# Fitting a nanobody to a mantis shrimp peptide

How does a binder cover a greasy surface that has charges along its edge? Burying nonpolar side chains is favorable, but any charge or backbone group that loses its water in the process needs a new partner. This is the problem posed by VIH-MIH family peptide 1 from Oratosquilla oratoria, and the binder here is a nanobody.

Target sequence: MIQRSWLAATLLVFVFVSWHETKVEGSIYFRDHFFFCRGRSTYPDLYTNLARVCEDCQNLTRDKSVYLKCRENCFVNEIFLTCMGVLMIPDNVQHQYRKNVSIIQEGRR

Starting nanobody: EVQLVESGGGLVQPGGSLRLSCAASGRTDRVKAAGWFRQAPGKGRELVASIILSTGRTYYPDSVEGRFTISRDNAKRMVYLQMNSLRAEDTAVYYCAAFRLRSLFDYTPYWGQGTQVTVSS

Modelled complex:
């Protein structure tokens, strides 16, 4: 009797906490990808090339958090900049990638 | 702890080709990326090719795109630079570089001694 009540209450709390954490993370990623990356669907090749920088960076460092952090805020973050450096991307290519970020942020050229 | 030795430099005519080699020895267990830099007299070092050793993905600046090709042979611990359609402005000392990476913010660069490439008629 008491063990079943504790298990049910514990499961309900765990499900509720997990649901809220998942919803908050999903809302943050939805807002970042659709409000700050409006040109993602319009320029999918640009987005894919920028995301590959983050993939390569995660593979290089073997840190699972790098891929998500690198793409946050439509690549406007310190992890993305640092990743381009450790991948030894030439300066003019990095400059072009930052221009491409501006294009996909605004949804226009 | 990582030693890099370049070879293959020399004198070549404009339009010609040259292949540089870089042999790595020592503790290469965490060397994750390699590249070629060049330095002309009175100028800073310029990255002209880089490669991610695990995937083979490469990067080039516009000045050499389509003319230079970086490649690697992980089994032999070698990195190569094939330079085609050489121009006078490619004249420089070419350096092999490698990076040991411990984390995103903790890495050590290693440099070779350089090899001279001269493009002149």
């Amino acid at each position: 009797m008491i063990q079943r009540s504790w298990l049910a209450a514990t499961l309900l709390v765990f499900v509720f906490v997990s649901w809220h954490e998942t919803k908050v993370e999903g809302s943050i990623y939805f807002r970042d990808h659709f409000f700050f990356c409006r040109g993602r669907s319009t320029y999918p090749d640009l987005y894919t090339n920028l995301a590959r920088v983050c993939e390569d960076c995660q593979n290089l460092t073997r840190d699972k958090s790098v891929y998500l952090k690198c793409r946050e805020n439509c690549f406007v973050n310190e992890i993305f900049l640092t990743c381009m450096g450790v991948l030894m991307i030439p300066d003019n290519v990095q400059h072009q990638y930052r221009k491409n970020v501006s294009i996909i942020q605004e949804g226009r050229r | 702890e990582v030693q890099l030795v370049e070879s293959g430099g020399g004198l070549v005519q404009p339009g010609g080709s040259l292949r540089l080699s870089c042999a790595a020895s020592g503790r290469t267990d965490r060397v994750k990326a390699a590249g070629w830099f060049r330095q002309a007299p009175g100028k800073g070092r310029e990255l002209v090719a880089s490669i991610i050793l695990s995937t083979g993905r490469t990067y080039y600046p516009d000045s050499v795109e389509g003319r230079f090709t970086i490649s690697r042979d992980n089994a032999k611990r070698m990195v190569y630079l094939q330079m085609n359609s050489l121009r006078a402005e490619d004249t420089a000392v070419y350096y092999c570089a490698a990076f040991r990476l411990r984390s995103l913010f903790d890495y050590t660069p290693y440099w070779g001694q350089g090899t001279q490439v001269t493009v002149s008629s």

Numbering runs sequentially along each chain and follows no antibody scheme. The target's helices present Leu60, Ile79, Val86 and Leu87, and a loop adds Met88, Ile89 and Pro90. Its charged residues at the site are Arg52, Asp56 and Arg62.

Nothing here is measured in a laboratory: the structures are predicted, and each effect is judged by how the model scores the interface. Each mutant is made from, and compared with, the running best, which at first is the starting nanobody.

## 1. Phenylalanine 105 to tryptophan

Changing phenylalanine 105 to tryptophan in CDR3 leaves predicted binding about the same, and the mutation is not kept. Both rings rest against the target's Ile79 and Thr82, so the larger one finds no new partner.

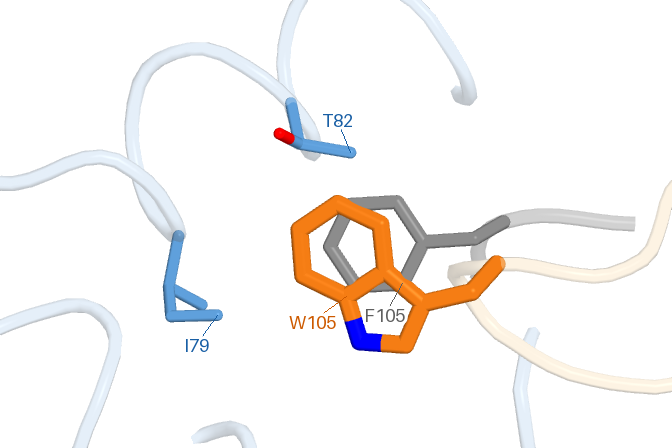
Phenylalanine 105 (gray) to tryptophan (orange), with the target's Ile79 and Thr82 in blue. These views use one predicted model apiece and draw its polar contacts as dashes; only those that persist from model to model count as bonds in the text.

## 2. Leucine 104 to valine

Leucine 104 to valine, also in CDR3, is predicted to impair binding and is dropped. Leucine lies among the target's helical residues Thr61, Ile79, Thr82, Cys83 and Val86. The model cannot place the mutant reliably, but since valine is also nonpolar, its shorter reach is the likely drawback.

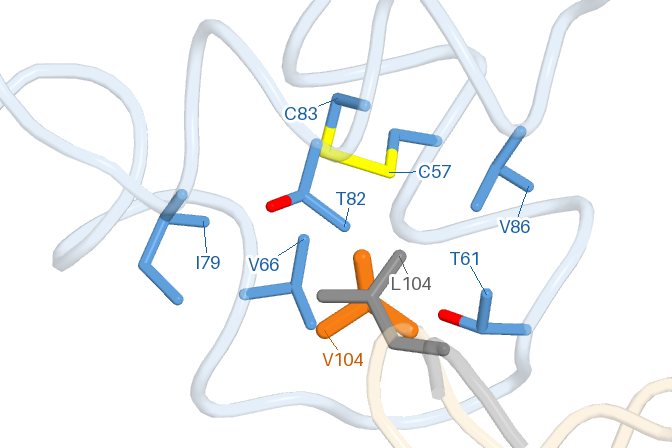
Leucine 104 to valine, with target residues including Thr61, Ile79, Thr82, Cys83 and Val86.

## 3. Serine 50 to asparagine

In CDR2, serine 50 to asparagine is inferior by the score, so serine stays. Serine touches the target's Met88 and hydrogen bonds to its backbone. The mutant's geometry is uncertain; asparagine can form hydrogen bonds too, but may be too long to make this one.

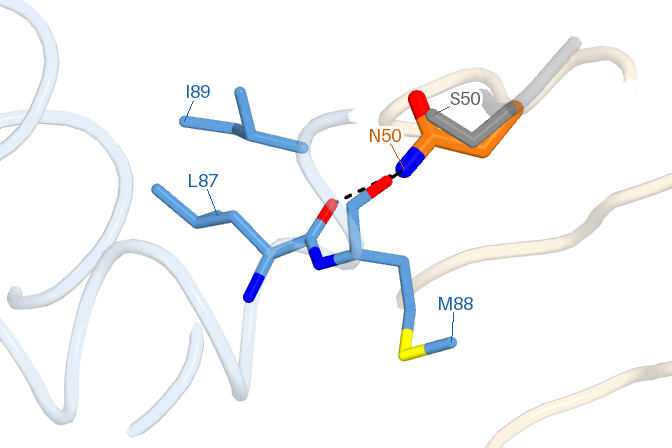
Serine 50 to asparagine, beside the target's Leu87, Met88 and Ile89.

## 4. Alanine 33 to tyrosine

Alanine 33 to tyrosine, in CDR1, is predicted to destabilize the complex and is set aside. Alanine sits against the target's Met88, while no dependable arrangement emerges with tyrosine. A whole aromatic ring probably exceeds the space available.

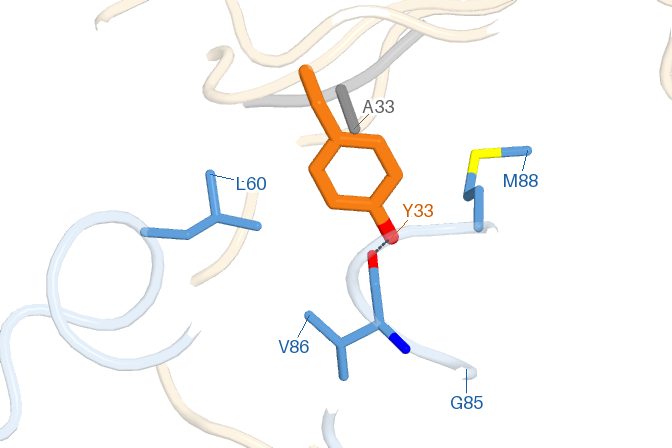
Alanine 33 to tyrosine, with the target's Leu60, Gly85, Val86 and Met88.

## 5. Serine 50 to valine

With serine 50 changed to valine, the nanobody is far less likely to bind, by the model, and serine is retained. The mutant's contacts are unresolved, but valine has no hydroxyl to offer the backbone of the target's Met88. Together with asparagine, it suggests that both small size and hydrogen bonding matter here.

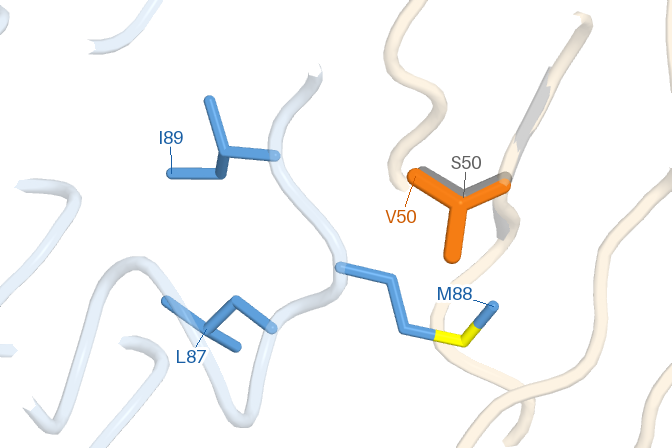
Serine 50 to valine, overlaid on the earlier design's pose near the target's Leu87, Met88 and Ile89.

## 6. Tyrosine 59 to lysine

The CDR2 mutant tyrosine 59 to lysine is predicted to bind much more weakly and is discarded. Tyrosine hydrogen bonds to the target's Asp56 and lies against its Ile89 and Pro90. Lysine could in principle pair with the aspartate, yet no convincing complex appears. A flexible charged chain is probably a poor substitute for the ring's flat face.

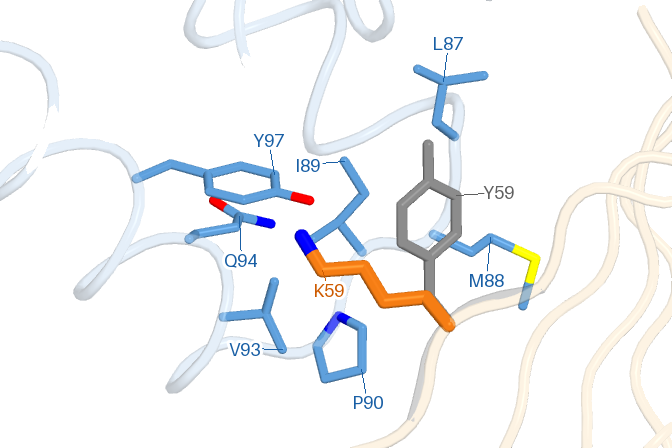
Tyrosine 59 to lysine, superposed on the earlier design's pose, with target residues including Ile89, Pro90 and Tyr97.

## 7. Arginine 57 to leucine

Arginine 57 to leucine, again in CDR2, is far inferior by the score and goes no further. Arginine touches the target's Asp56 and Arg52, forming a salt bridge with the first despite the like charge of the second. The mutant cannot be positioned with confidence, but losing the bridge apparently outweighs any relief from repulsion.

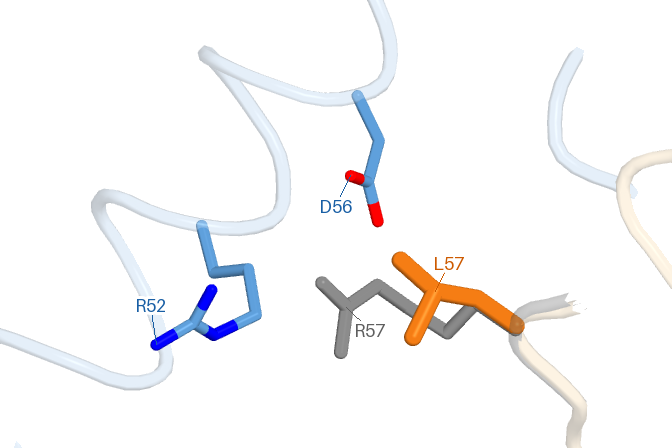
Arginine 57 to leucine, laid onto the earlier design's pose beside the target's Arg52 and Asp56.

## 8. Glycine 35 to valine

Mutating glycine 35 to valine in CDR1 is predicted to impair binding, so glycine remains. Glycine only grazes the target's Met88, and the mutant has no trustworthy placement. A branched side chain may crowd that methionine or the nanobody's own neighboring residues.

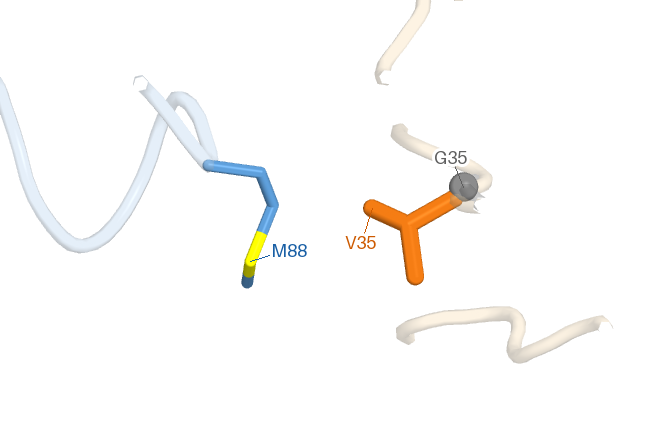
Glycine 35 to valine, next to the target's Met88.

## 9. Alanine 34 to serine

Alanine 34 to serine, in CDR1, is about equal by the score and is not adopted. Either residue makes only glancing contact with the target's Met88, so the added hydroxyl seems to have little to act on.

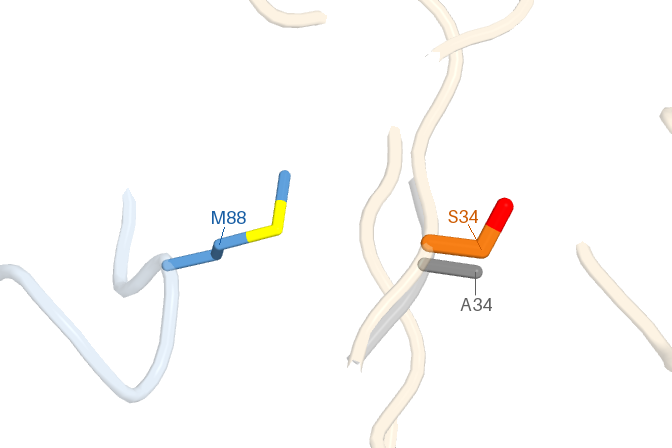
Alanine 34 to serine, near the target's Met88.

## 10. Glycine 35 to phenylalanine

Glycine 35 to phenylalanine makes the nanobody less likely to bind, by the model, and the running best stands. Glycine's faint contact with the target's Met88 gives way to an ill-defined complex. As with valine, excess bulk is a plausible cause.

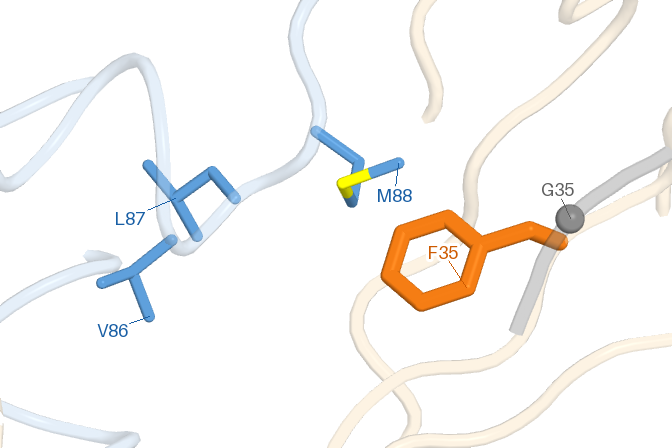
Glycine 35 to phenylalanine, with the target's Val86, Leu87 and Met88.

## 11. Arginine 57 to valine

Arginine 57 to valine is predicted to destabilize the complex severely and is rejected. The model settles on no firm arrangement, and a short, neutral side chain cannot replace the salt bridge to the target's Asp56. This supports the inference drawn from leucine.

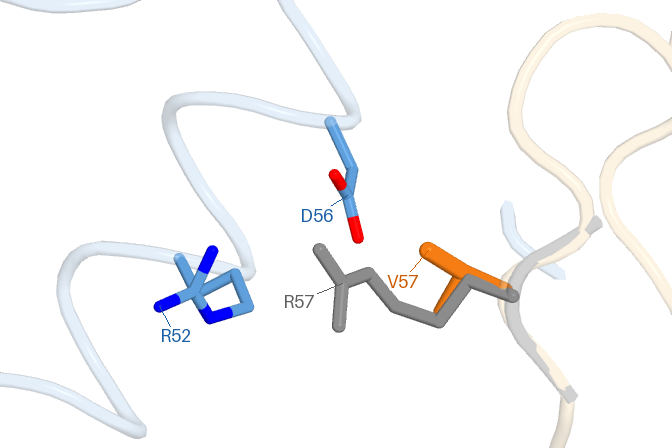
Arginine 57 to valine, overlaid on the earlier design's pose with the target's Arg52 and Asp56.

## 12. Glycine 35 to alanine

For glycine 35 to alanine, predicted binding is essentially unchanged, and glycine stays. Where glycine brushes the target's Met88, alanine has no consistent target contact. The position appears to tolerate a methyl group, though not the bulk of valine or phenylalanine.

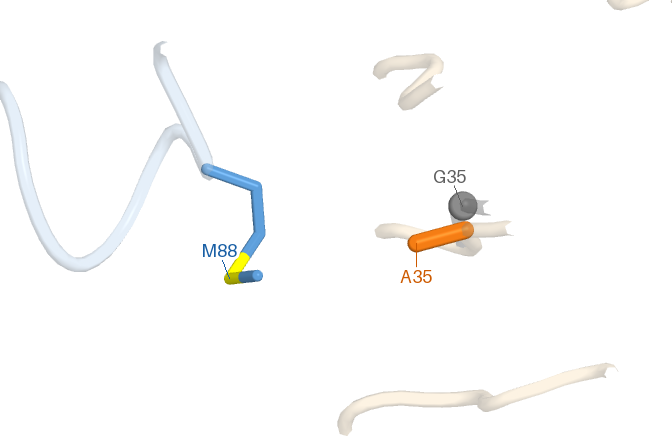
Glycine 35 to alanine, beside the target's Met88.

## 13. Tyrosine 107 to arginine

Tyrosine 107 to arginine, in CDR3, is predicted to improve binding greatly, and this mutant becomes the running best. Tyrosine makes no lasting contact with the target. Arginine reaches the target's Gly85 and Val86 and hydrogen bonds to the backbone of that glycine.

These target residues lie near the end of a helix, where carbonyl oxygens often lack partners, which may explain why a long, positive hydrogen bond donor suits the spot. The gain comes even though the binder's Arg57 no longer leans on the target's Arg52, and the binder's Leu104 loses touch with the target's Val86.

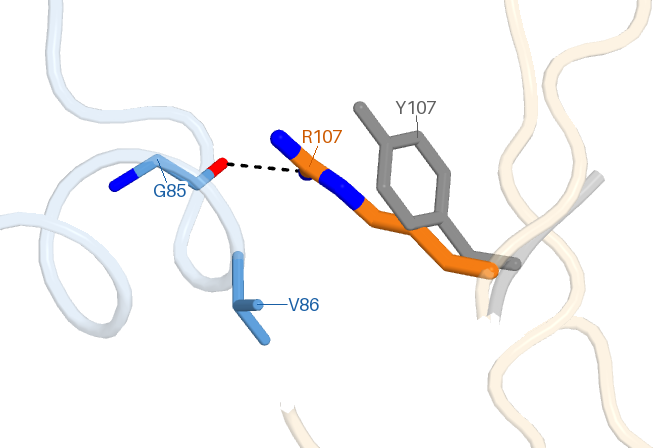
Tyrosine 107 to arginine, with the target's Gly85 and Val86.

## 14. Arginine 57 to tyrosine

The mutant arginine 57 to tyrosine is predicted to bind far more weakly than the new running best and is abandoned. Arginine still pairs with the target's Asp56, whereas tyrosine's contacts cannot be established. A large side chain with a hydroxyl does not substitute either, which points to the positive charge as the important feature.

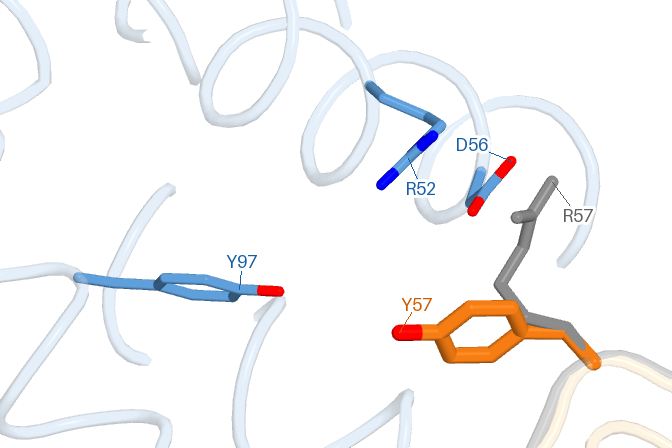
Arginine 57 to tyrosine, superposed on the earlier design's pose with the target's Arg52, Asp56 and Tyr97.

## 15. Lysine 32 to glycine

Lysine 32 to glycine, in CDR1, is superior by the score and joins Arg107 in the running best. Lysine rests on the target's Leu60 but brings a positive charge close to the target's Arg62. Glycine gives up most of that contact and removes the charge.

Relief of repulsion may contribute, but the contacts do not settle the matter, because the binder's Arg30, also positive, now lies against the same target arginine. The binder's Ile52 also gains contact with the target's Asp56, so glycine's flexibility may let the loops settle differently.

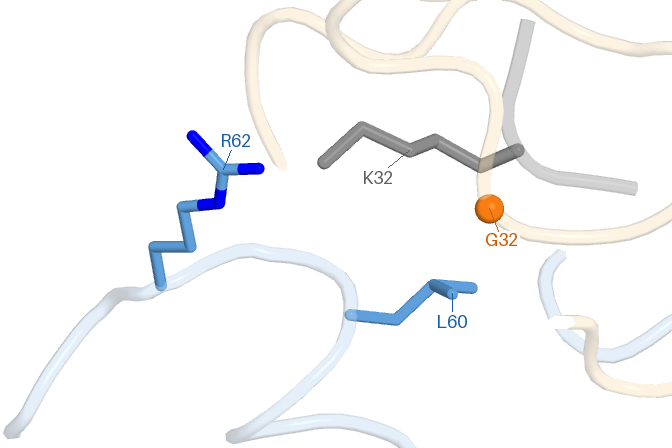
Lysine 32 to glycine, near the target's Leu60 and Arg62.

## 16. Isoleucine 52 to lysine

Changing isoleucine 52 to lysine in CDR2 is predicted to impair binding sharply, so isoleucine is kept. It touches both Asp56 and Leu87 of the target. Despite the nearby acid, lysine yields no credible bound structure, perhaps because its charge would be partly buried against the leucine.

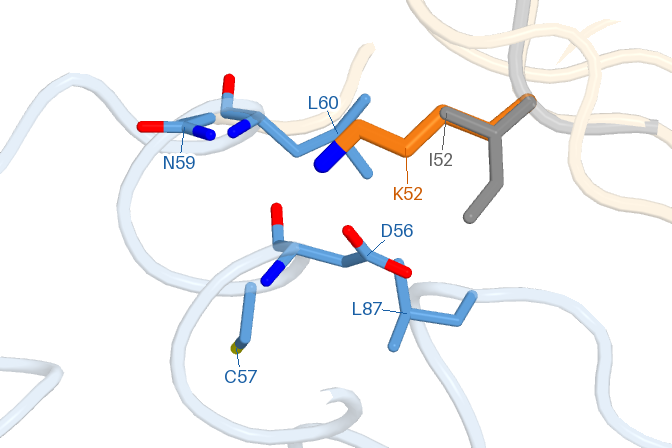
Isoleucine 52 to lysine, laid onto the earlier design's pose among target residues including Asp56, Leu60 and Leu87.

## 17. Alanine 33 to valine

With alanine 33 changed to valine, the nanobody is predicted to bind more tightly, and the mutation is carried forward with Gly32 and Arg107. Alanine touches only the target's Met88, while valine also reaches its Leu60 and Leu87. Elsewhere, the binder's Leu101 loses contact with the target's Thr61. Valine seems to fill a nonpolar gap that alanine leaves partly empty and tyrosine would overfill.

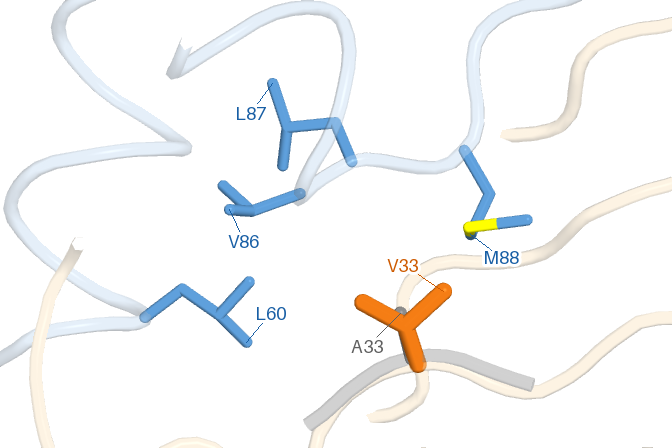
Alanine 33 to valine, with the target's Leu60, Val86, Leu87 and Met88.

## 18. Phenylalanine 99 to tyrosine

Phenylalanine 99 to tyrosine, in CDR3, is roughly neutral by the score and is not taken up. Either ring lies against the target's Met88, and the hydroxyl gains no hydrogen bond to the target.

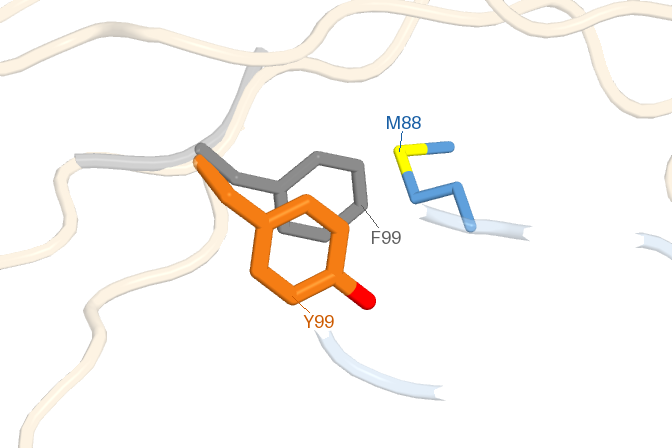
Phenylalanine 99 to tyrosine, beside the target's Met88.

## What this target wants from a binder

The best design overall combines lysine 32 to glycine, alanine 33 to valine and tyrosine 107 to arginine. It is far superior to the start by the score, and its interface is predicted with confidence.

Final nanobody: EVQLVESGGGLVQPGGSLRLSCAASGRTDRVGVAGWFRQAPGKGRELVASIILSTGRTYYPDSVEGRFTISRDNAKRMVYLQMNSLRAEDTAVYYCAAFRLRSLFDRTPYWGQGTQVTVSS

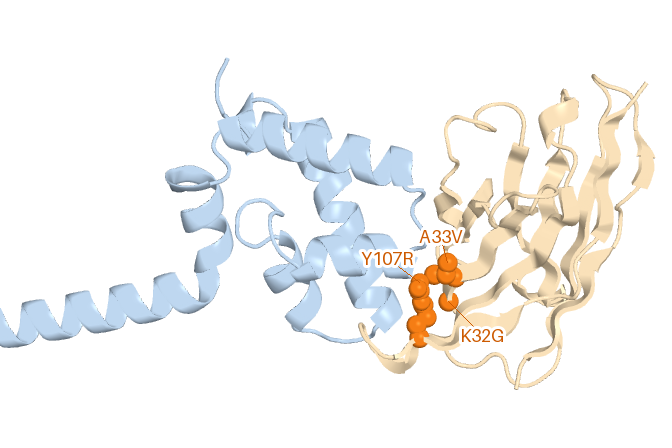
The final complex, with the target pale blue, the binder pale orange and the side chains that differ from the start as orange spheres.

The predictions favor a close, mostly nonpolar enclosure for the target's Met88, built from the binder's Val33, Phe37, Leu47 and Phe99, with a small serine at position 50 bonding to the methionine's backbone. They favor an aromatic ring at binder position 59, which in the final design meets the target's Ile89, Pro90 and Tyr97. Against the target's helices, they prefer leucine to valine at binder position 104 and accept either phenylalanine or tryptophan at 105.

Around this core, the model favors two binder arginines: Arg57 for its salt bridge to the target's Asp56, and Arg107 for its hydrogen bond to the backbone of the target's Gly85. It also prefers glycine to lysine at binder position 32, near the target's Arg62.

On the binder, the predictions argue against anything larger than alanine at 35, a large ring at 33, a bulkier residue at 50, a neutral residue at 57, and lysine at 52 or 59.